The target is Blc, an outer membrane lipoprotein of the lipocalin family from Gammaproteobacteria. The site on it is a largely hydrophobic patch formed by a short helix and neighbouring loops. All structures and outcomes here came from a prediction model, and none was measured in an experiment.

Target sequence: MRYFVLLAFMLCHTAWAEFTPKTVSKVDLNRYMGKWYEVAKIPNTFQKSCVQDITANYTLLANNQVKGINSCRKANGQIFQMGIQGKVKDTSNAKLGFKITSSWLRFIPMLETDYWIVDLAEDYSHATVSTSDGKYLWILARQPQLAEPVYQQILQRVAKLGFATDKVVKNKS

Starting design, a 74-residue minibinder: ETLREKLRKALKKLKKAGHKKAAKFVEKILAREDASDKQLEIAIIAARTLVKYKVPNSEDTFEDFKSFVLEFGQ

The two are predicted to dock like this:
């Protein structure tokens, strides 16, 4: 059970947020690795303390596993980092599950997050990731900002997939 | 033994382990008559984990404690 998916599920099982998103058909994991900036998201409570410089950095391991470091800057200027490790769930490479590896939270087994790639640029310059129930969404880019037309096109595409894009908020860069 | 009794025991252990902010947060949960069984259970799990694994008392430890209890205990 993943902690931010669980809270969404507990609030309303029949609500508008529950659907099964369509993922991209195939992802090249080697090309997906490296650093991603989080440029926008549907807000969640785990990221409340993250105010700026929200990034993830992925490294491919053996057996379709991915090591990651999530990082952000807090309001007091301190950098917060969290280690994660994920497994690919199917042959598309578009569905992963991540667990925390670096804090005391690693001892709590219900803390696993679905990581579904629902939109991906052909050149891997930006990607959109969601939870499997469609409640939460993150827009990622290889650079800290996206050109406004590109950002709006991403919102259009994911709205057509069923996401509540009126809830998407741009991060401060 | 009730969930509240279990949480009170975990609270005593949190205090002994020096987790003052986590303990204060648990006291706020216990003061609420409307705290759900789920919130009580999640707080018990988090409190016991900090004590069992001798987690250092830091601001990052408390922020994760609070986030876990709030996110999973709603």
């Amino acid at each position: 059970m993943r902690y931010f998916v669980l809270l969404a599920f507990m609030l309303c099982h029949t609500a508008w947020a529950e659907f099964t998103p369509k993922t991209v058909s195939k992802v090249d994991l080697n090309r997906y690795m490296g650093k991603w900036y989080e440029v926008a998201k549907i807000p969640n409570t785990f990221q409340k303390s993250c105010v700026q410089d929200i990034t993830a950095n992925y490294t491919l391991l053996a057996n379709n596993q991915v090591k990651g470091i999530n990082s952000c800057r807090k309001a007091n200027g301190q950098i917060f980092q969290m280690g994660i490790q994920g497994k690919v769930k199917d042959t598309s490479n578009a569905k992963l599950g991540f667990k925390i590896t670096s804090s005391w939270l690693r001892f709590i087994p219900m803390l696993e997050t679905d990581y579904w790639i629902v939109d991906l640029a052909e050149d891997y310059s930006h990607a959109t990731v969601s939870t499997s129930d469609g409640k939460y969404l993150w827009i990622l880019a290889r650079q800290p900002q996206l050109a406004e037309p590109v950002y709006q096109q991403i919102l259009q595409r994911v709205a057509k997939l069923g996401f509540a894009t009126d809830k998407v908020v741009k991060n401060k860069s | 033994e009730t969930l509240r009794e279990k949480l009170r025991k975990a609270l005593k252990k949190l205090k002994k382990a020096g987790h003052k902010k986590a303990a204060k947060f648990v006291e706020k949960i216990l003061a609420r008559e409307d705290a759900s069984d789920k919130q009580l259970e999640i707080a018990i799990i988090a409190a016991r984990t900090l004590v069992k694994y001798k987690v250092p008392n830091s601001e990052d430890t408390f922020e994760d404690f609070k986030s876990f209890v709030l996110e999973f205990g709603q």

The binder met the site with its third and fourth helices. Its Ala46, Thr49, Leu50, Val55, Thr61, Asp64 and Phe65 surrounded the target's Trp104, while its Phe68 and Phe72 lay against the target's Leu111. The binder's Glu71 hydrogen-bonded to the target's Thr45, and its Asp60 formed a salt bridge with the target's Lys74. Each variant was made from the running best and compared with it.

## Variant 1: F65I and E71D

With F65I and E71D, both in helix 4, the design ranked worse and was set aside. Phe65 had touched the target's Trp104, and Glu71 its Thr45 and Phe46. The variant could not be placed confidently on the target. Both new side chains are shorter and may have fallen short of their partners, but their effects could not be separated.

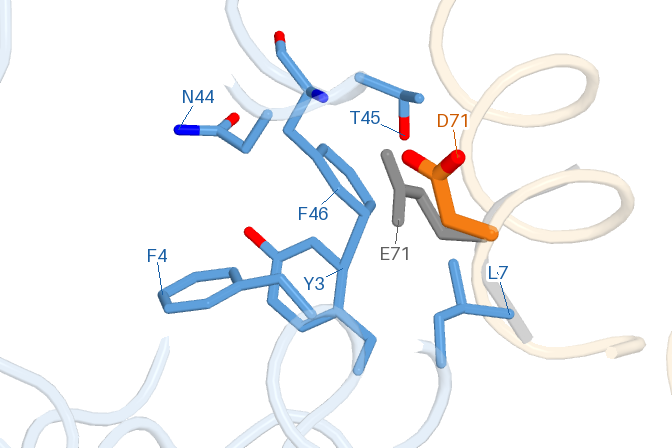
E71D laid onto the earlier design's pose near the target's Asn44, Thr45 and Phe46, with the old side chain gray, the new one orange and target residues blue. Dashes in these pictures mark polar contacts in a single prediction; the discussion ignores those that don't recur across predictions.

## Variant 2: I45F and L50I

The helix 3 pair I45F and L50I was inferior by the score and was dropped. Ile45 had rested on the target's Ile108, and Leu50 on its Trp104. No reliable pose emerged, so neither the added ring nor the altered branching could be singled out.

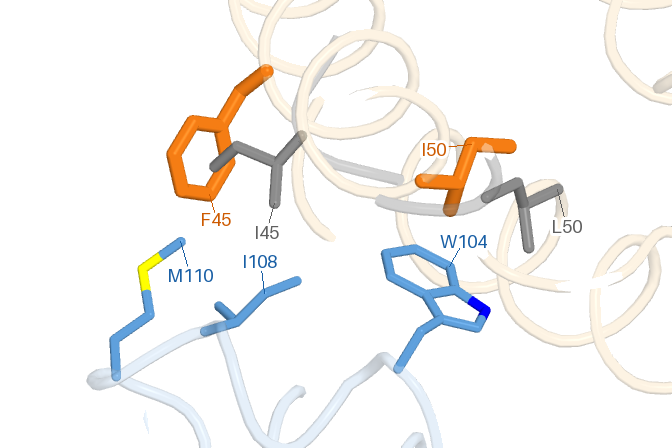
I45F and L50I with the target's Trp104, Ile108 and Met110.

## Variant 3: L50M

L50M ranked about the same, and leucine stayed. Methionine lay against the target's Trp104 as leucine had, suggesting that one flexible hydrophobic side chain could stand in for another here.

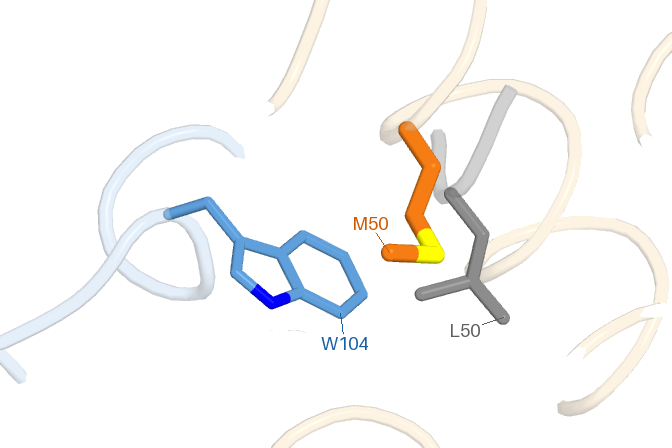
L50M beside the target's Trp104.

## Variant 4: Y53M

Y53M, in helix 3, left the modelled interaction essentially unchanged and was not kept. The pose shifted, yet methionine still touched the target's Phe107, as tyrosine had. That contact apparently did not need an aromatic ring.

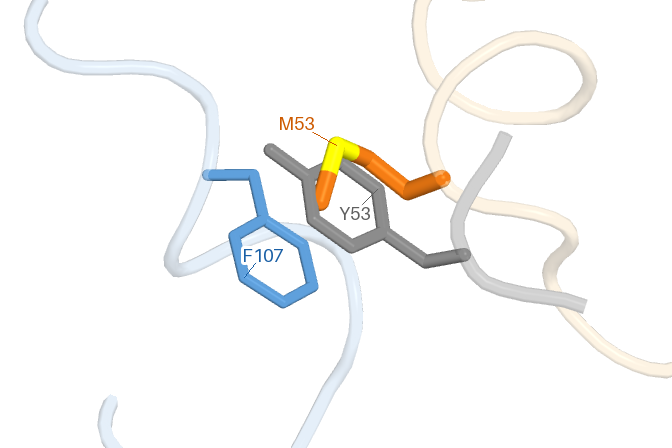
Y53M beside the target's Phe107.

## Variant 5: F72Y

F72Y, in helix 4, ranked better and became the running best. Tyrosine sat against the target's Phe46 and Leu111, just as phenylalanine had. It preserves the ring and adds a hydroxyl, which may suit a partly polar edge of the patch, but the unchanged contacts did not explain the gain.

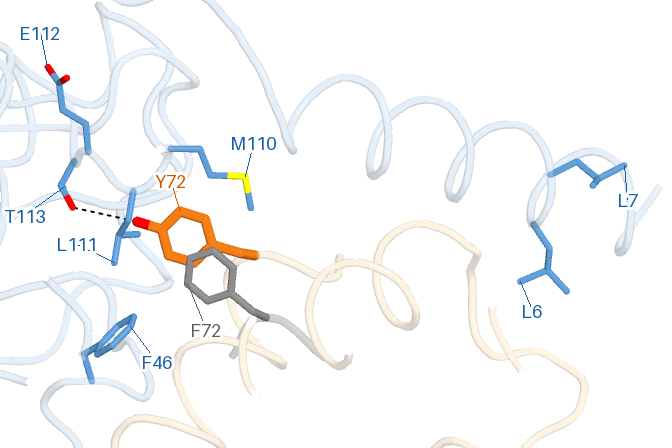
F72Y among target residues including Phe46, Leu111, Glu112 and Thr113.

## Variant 6: Y53Q and F68V

The modelled interaction got stronger with Y53Q and F68V, and both were carried forward. Gln53 maintained the contact with the target's Phe107. In helix 4, Phe68 had touched the target's Leu105, Ile108 and Leu111, whereas Val68 touched Phe46 and Leu111. The binder's Ala46 came against the target's Trp104, and its Ile45 left the target's Ile108. Smaller side chains may have let the helices settle differently, though neither substitution could be credited alone.

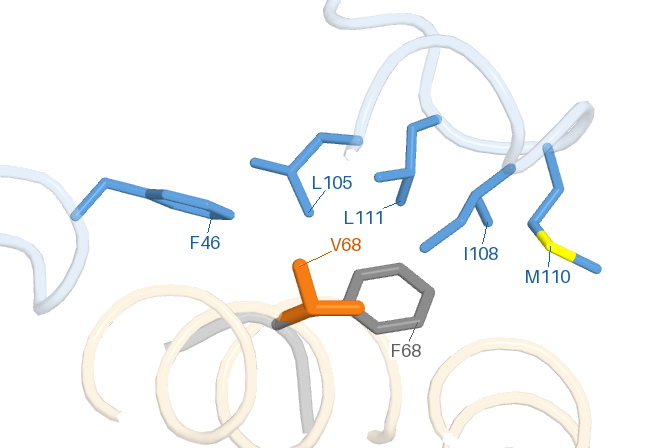
F68V with the target's Phe46, Leu105, Ile108, Met110 and Leu111.

## Variant 7: L50F

L50F proved inferior by the score, so leucine remained. Phenylalanine still met the target's Trp104, but the binder's neighbouring Thr49 exchanged the target's Ile108 for Phe107. A rigid ring may have been too bulky for a space that had accepted methionine, nudging helix 3.

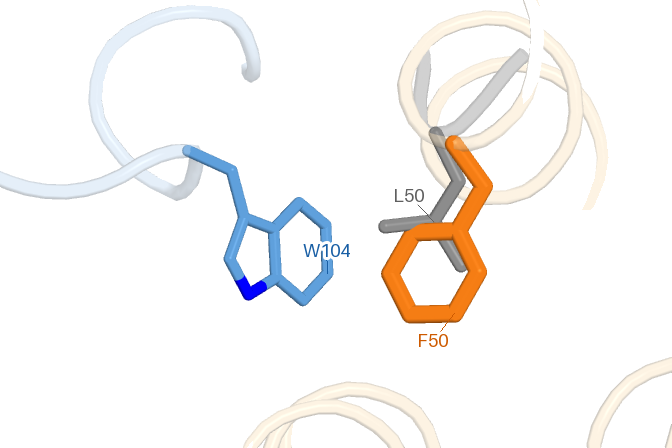
L50F beside the target's Trp104.

## Variant 8: Q53R and E71I

Combining Q53R with E71I weakened the modelled interaction, and both were discarded. Arg53 touched the target's Phe107 as glutamine had. Glu71 had hydrogen-bonded to the target's Thr45 and Tyr136, but isoleucine, with no polar group, kept only the contact with Phe46. The binder's Ser67 also lost its hydrogen bond to the backbone of the target's Thr45. Losing these bonds with nothing in return was a plausible cause, although Arg53 could have contributed.

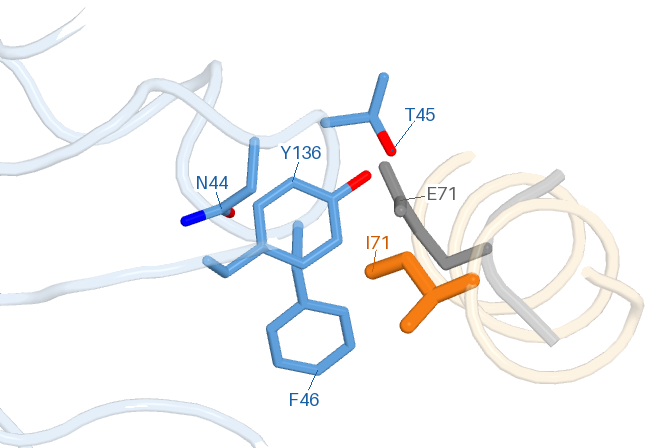
E71I with the target's Asn44, Thr45, Phe46 and Tyr136.

## Variant 9: L70E

By the score, L70E was level with the running best, and it was not adopted. Leucine and glutamate alike only grazed the target's Thr45, so this helix 4 position was probably too peripheral for a new charge to matter.

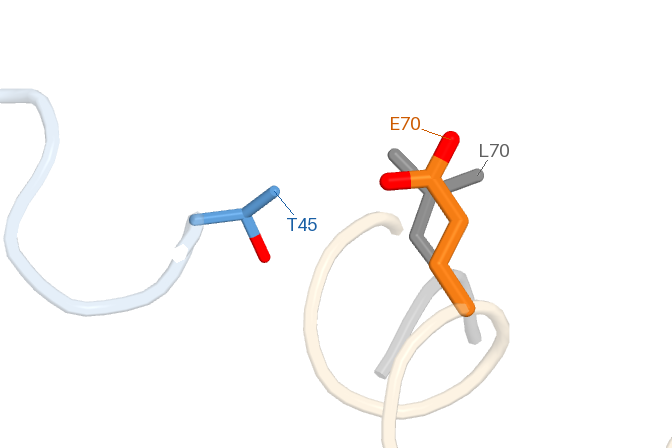
L70E near the target's Thr45.

## Variant 10: V55A

V55A, in the loop between helices 3 and 4, made little difference to the ranking, and valine was retained. Alanine still reached the target's Trp104. The binder's Ala46 lost that residue, while its Thr49 and Glu71 picked up packing against the target's Phe107 and Tyr136, respectively. These small changes may have balanced out.

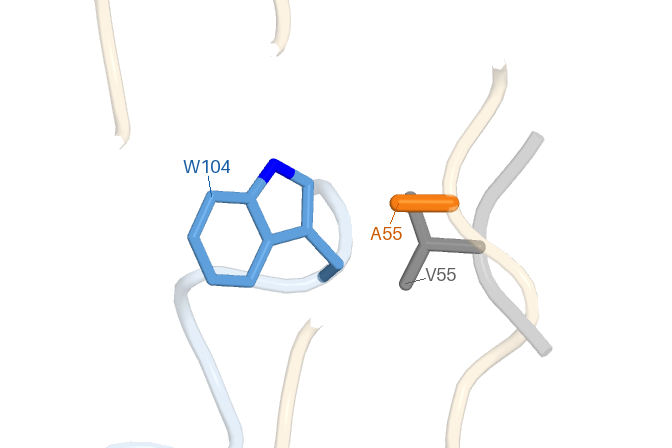
V55A beside the target's Trp104.

## Variant 11: F65H

F65H ranked far worse and was rejected. Phe65 had lain against the target's Trp104, and with histidine the model found no convincing arrangement of the complex. Histidine is aromatic but smaller and much more polar. Together with variant 1, this suggested a need for a large nonpolar ring, whether to meet the target or to support the binder's own fold.

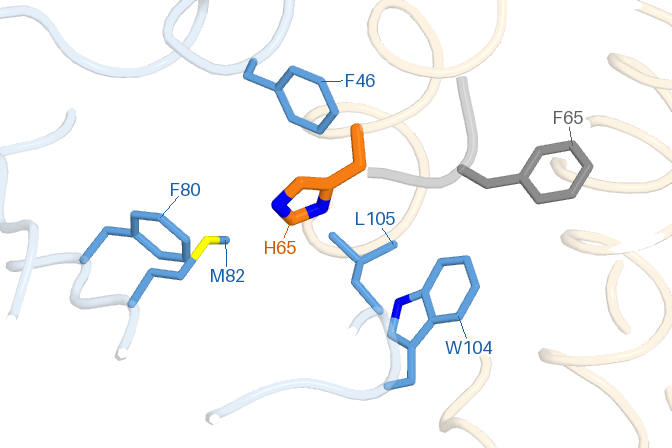
F65H laid onto the earlier design's pose, with target residues including Phe80, Trp104 and Leu105.

## Variant 12: I45R

With I45R the design was far superior by the score, making it the new running best. Ile45 had by then been touching the target's Met110. Arginine lay along both Pro109 and Met110 and hydrogen-bonded to the backbone of Pro109. Its long aliphatic stem and polar tip probably suited a loop that offers hydrophobic side chains beside exposed backbone carbonyls.

The surroundings adjusted too. The binder's Ile42 moved from the target's Met110 to Leu111, its Thr49 and Val68 gained the target's Phe107 and Ile108, respectively, and its Ala46 drew away from Trp104.

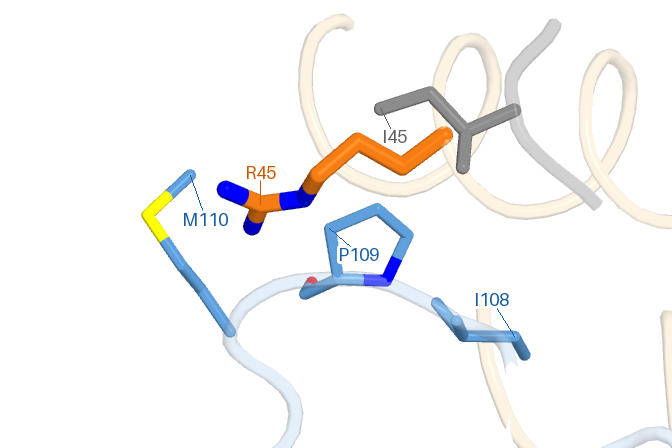
I45R with the target's Ile108, Pro109 and Met110.

## Variant 13: E71W

E71W strengthened the modelled interaction and was carried forward. Glutamate had hydrogen-bonded to the target's Thr45 and Tyr136 and packed against them and Phe46. Tryptophan gave up those bonds but spread across the target's Asn44, Phe46, Thr113, Thr131, Tyr136 and Trp138, with a new hydrogen bond to Thr113. The binder's Ser67 lost the target's Thr45 and its Ile42 lost Leu111, while its Leu70 gained Thr45 and its Val68 gained Leu105.

The broad indole ring seemed to fill a partly aromatic hollow, more than repaying the lost bonds. The smaller isoleucine of variant 8 had offered no such compensation.

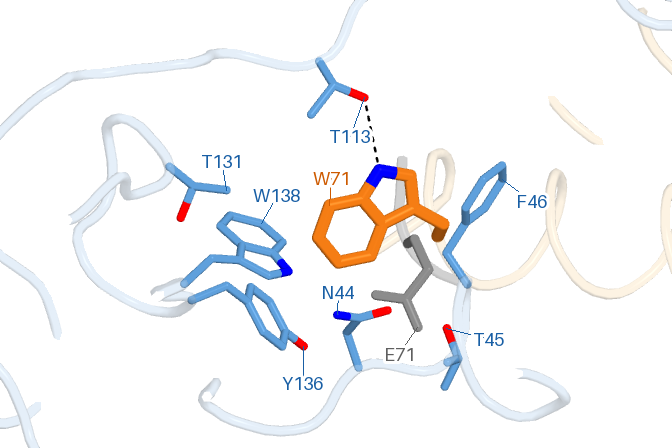
E71W among the target's Asn44, Thr45, Phe46, Thr113, Thr131, Tyr136 and Trp138.

## Variant 14: A46F

The modelled interaction became much weaker with A46F, in helix 3, so alanine stayed. Alanine had only brushed the target's Trp104 and Ile108, whereas phenylalanine pressed on both and on Leu105 and Leu111. However, the binder's Arg45 traded the target's Met110 for Ile108, its Thr61 lost Trp104, and its Val68 lost Ile108. The ring probably acted as a wedge, gaining contacts at its neighbours' expense.

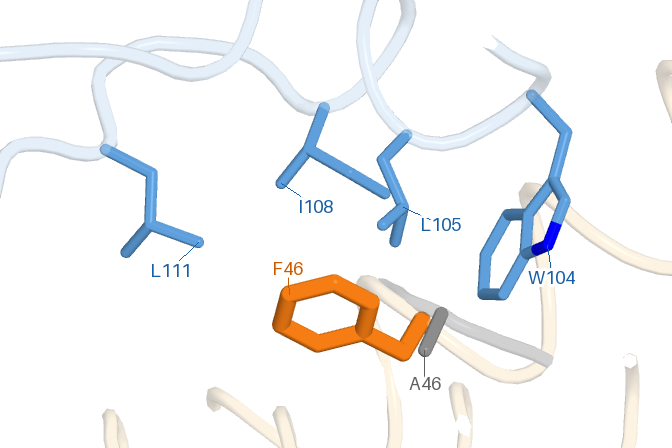
A46F with the target's Trp104, Leu105, Ile108 and Leu111.

## Variant 15: L50V

L50V neither raised nor lowered the ranking appreciably and was not kept. The shorter valine still touched the target's Trp104, so leucine's full length appeared unnecessary.

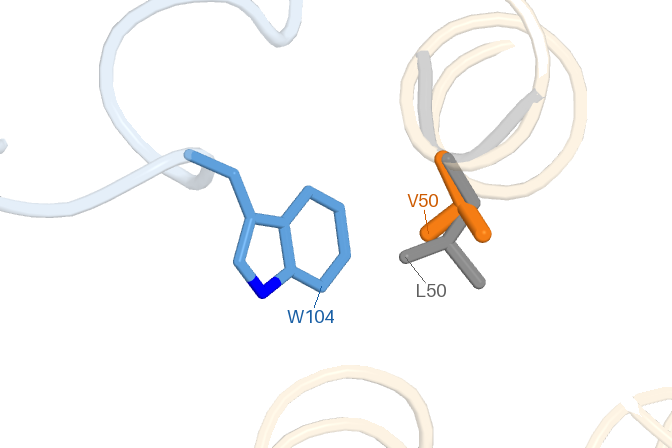
L50V beside the target's Trp104.

## Variant 16: R45Y and T61W

R45Y with T61W was far inferior by the score, and the running best stood. Tyr45 covered the target's Ile108, Pro109 and Met110 but lacked arginine's backbone hydrogen bond, which by then went to Met110. In helix 4, Trp61 touched the target's Trp104 as threonine had, adding bulk without a new partner. The binder's Val68 moved from the target's Ile108 to Leu111, and its Ile42 gained Met110. The missing bond, crowding at Trp104 or both could have been responsible.

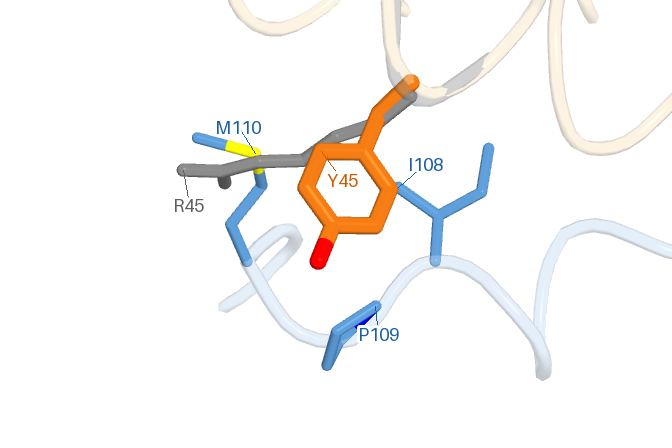
R45Y with the target's Ile108, Pro109 and Met110.

## Variant 17: T49V and L50A

Together, T49V and L50A ranked on a par with the running best, and neither was adopted. Valine, similar in shape to threonine, kept the contacts with the target's Trp104, Phe107 and Ile108, suggesting that the hydroxyl was dispensable. Even alanine at position 50 still reached Trp104, although the binder's Val68 lost the target's Ile108.

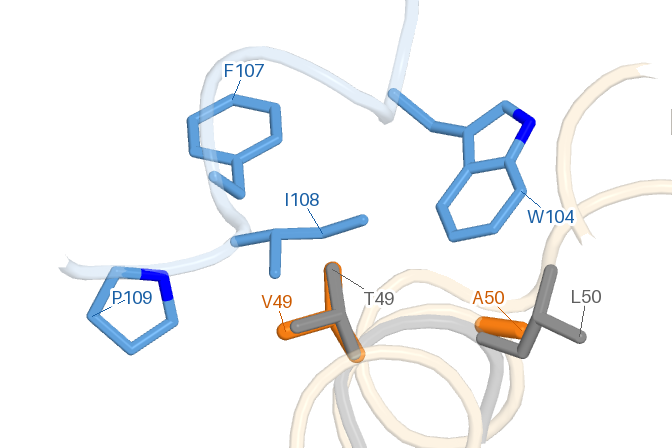
T49V and L50A with the target's Trp104, Phe107, Ile108 and Pro109.

## Variant 18: V55I

After V55I the modelled interaction was about as strong as before, and valine remained. Isoleucine held the same contact with the target's Trp104, which the binder's Asp64 now also touched. As with alanine, this loop position seemed tolerant of modest changes in size.

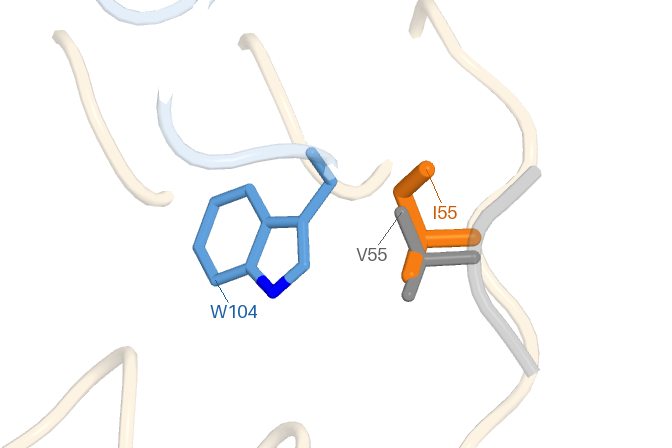
V55I beside the target's Trp104.

## The final design

The best design overall was variant 13, carrying I45R, Y53Q, F68V, E71W and F72Y. It ranked far better than the start, and its interface was predicted with confidence.

Final sequence: ETLREKLRKALKKLKKAGHKKAAKFVEKILAREDASDKQLEIAIRAARTLVKQKVPNSEDTFEDFKSVVLWYGQ

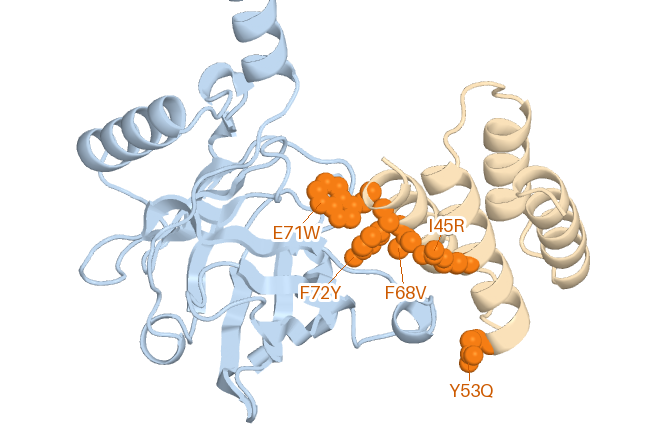
The whole final complex, with the target pale blue, the binder pale orange and side chains that differ from the start as orange spheres.

## What this target wants from a binder

The predictions favored an interface carried by binder positions 45, 65, 71 and 72. At 45 they favored arginine, which lay along the target's Pro109 and Met110 and bonded to that loop's backbone. At 65 they favored keeping phenylalanine against the target's Trp104. Tryptophan at 71 reached toward the target's Tyr136 and Trp138, and tyrosine at 72 ended up against its Ile100, Leu111 and Glu112, with both rings hydrogen-bonding to its Thr113.

Around the target's Trp104 to Ile108, the model otherwise favored modest side chains: alanine at binder position 46, threonine or valine at 49, and small or medium aliphatic residues at 50 and 55. Gln53 and Val68 were favored as a pair. The salt bridge from the binder's Asp60 to the target's Lys74 persisted but was never tested.

The predictions argued against phenylalanine at 46 or 50 and histidine at 65. Less certainly, because they were tried only in pairs, they also disfavored aromatic rings at 45, tryptophan at 61, isoleucine at 65, and aspartate or isoleucine at 71.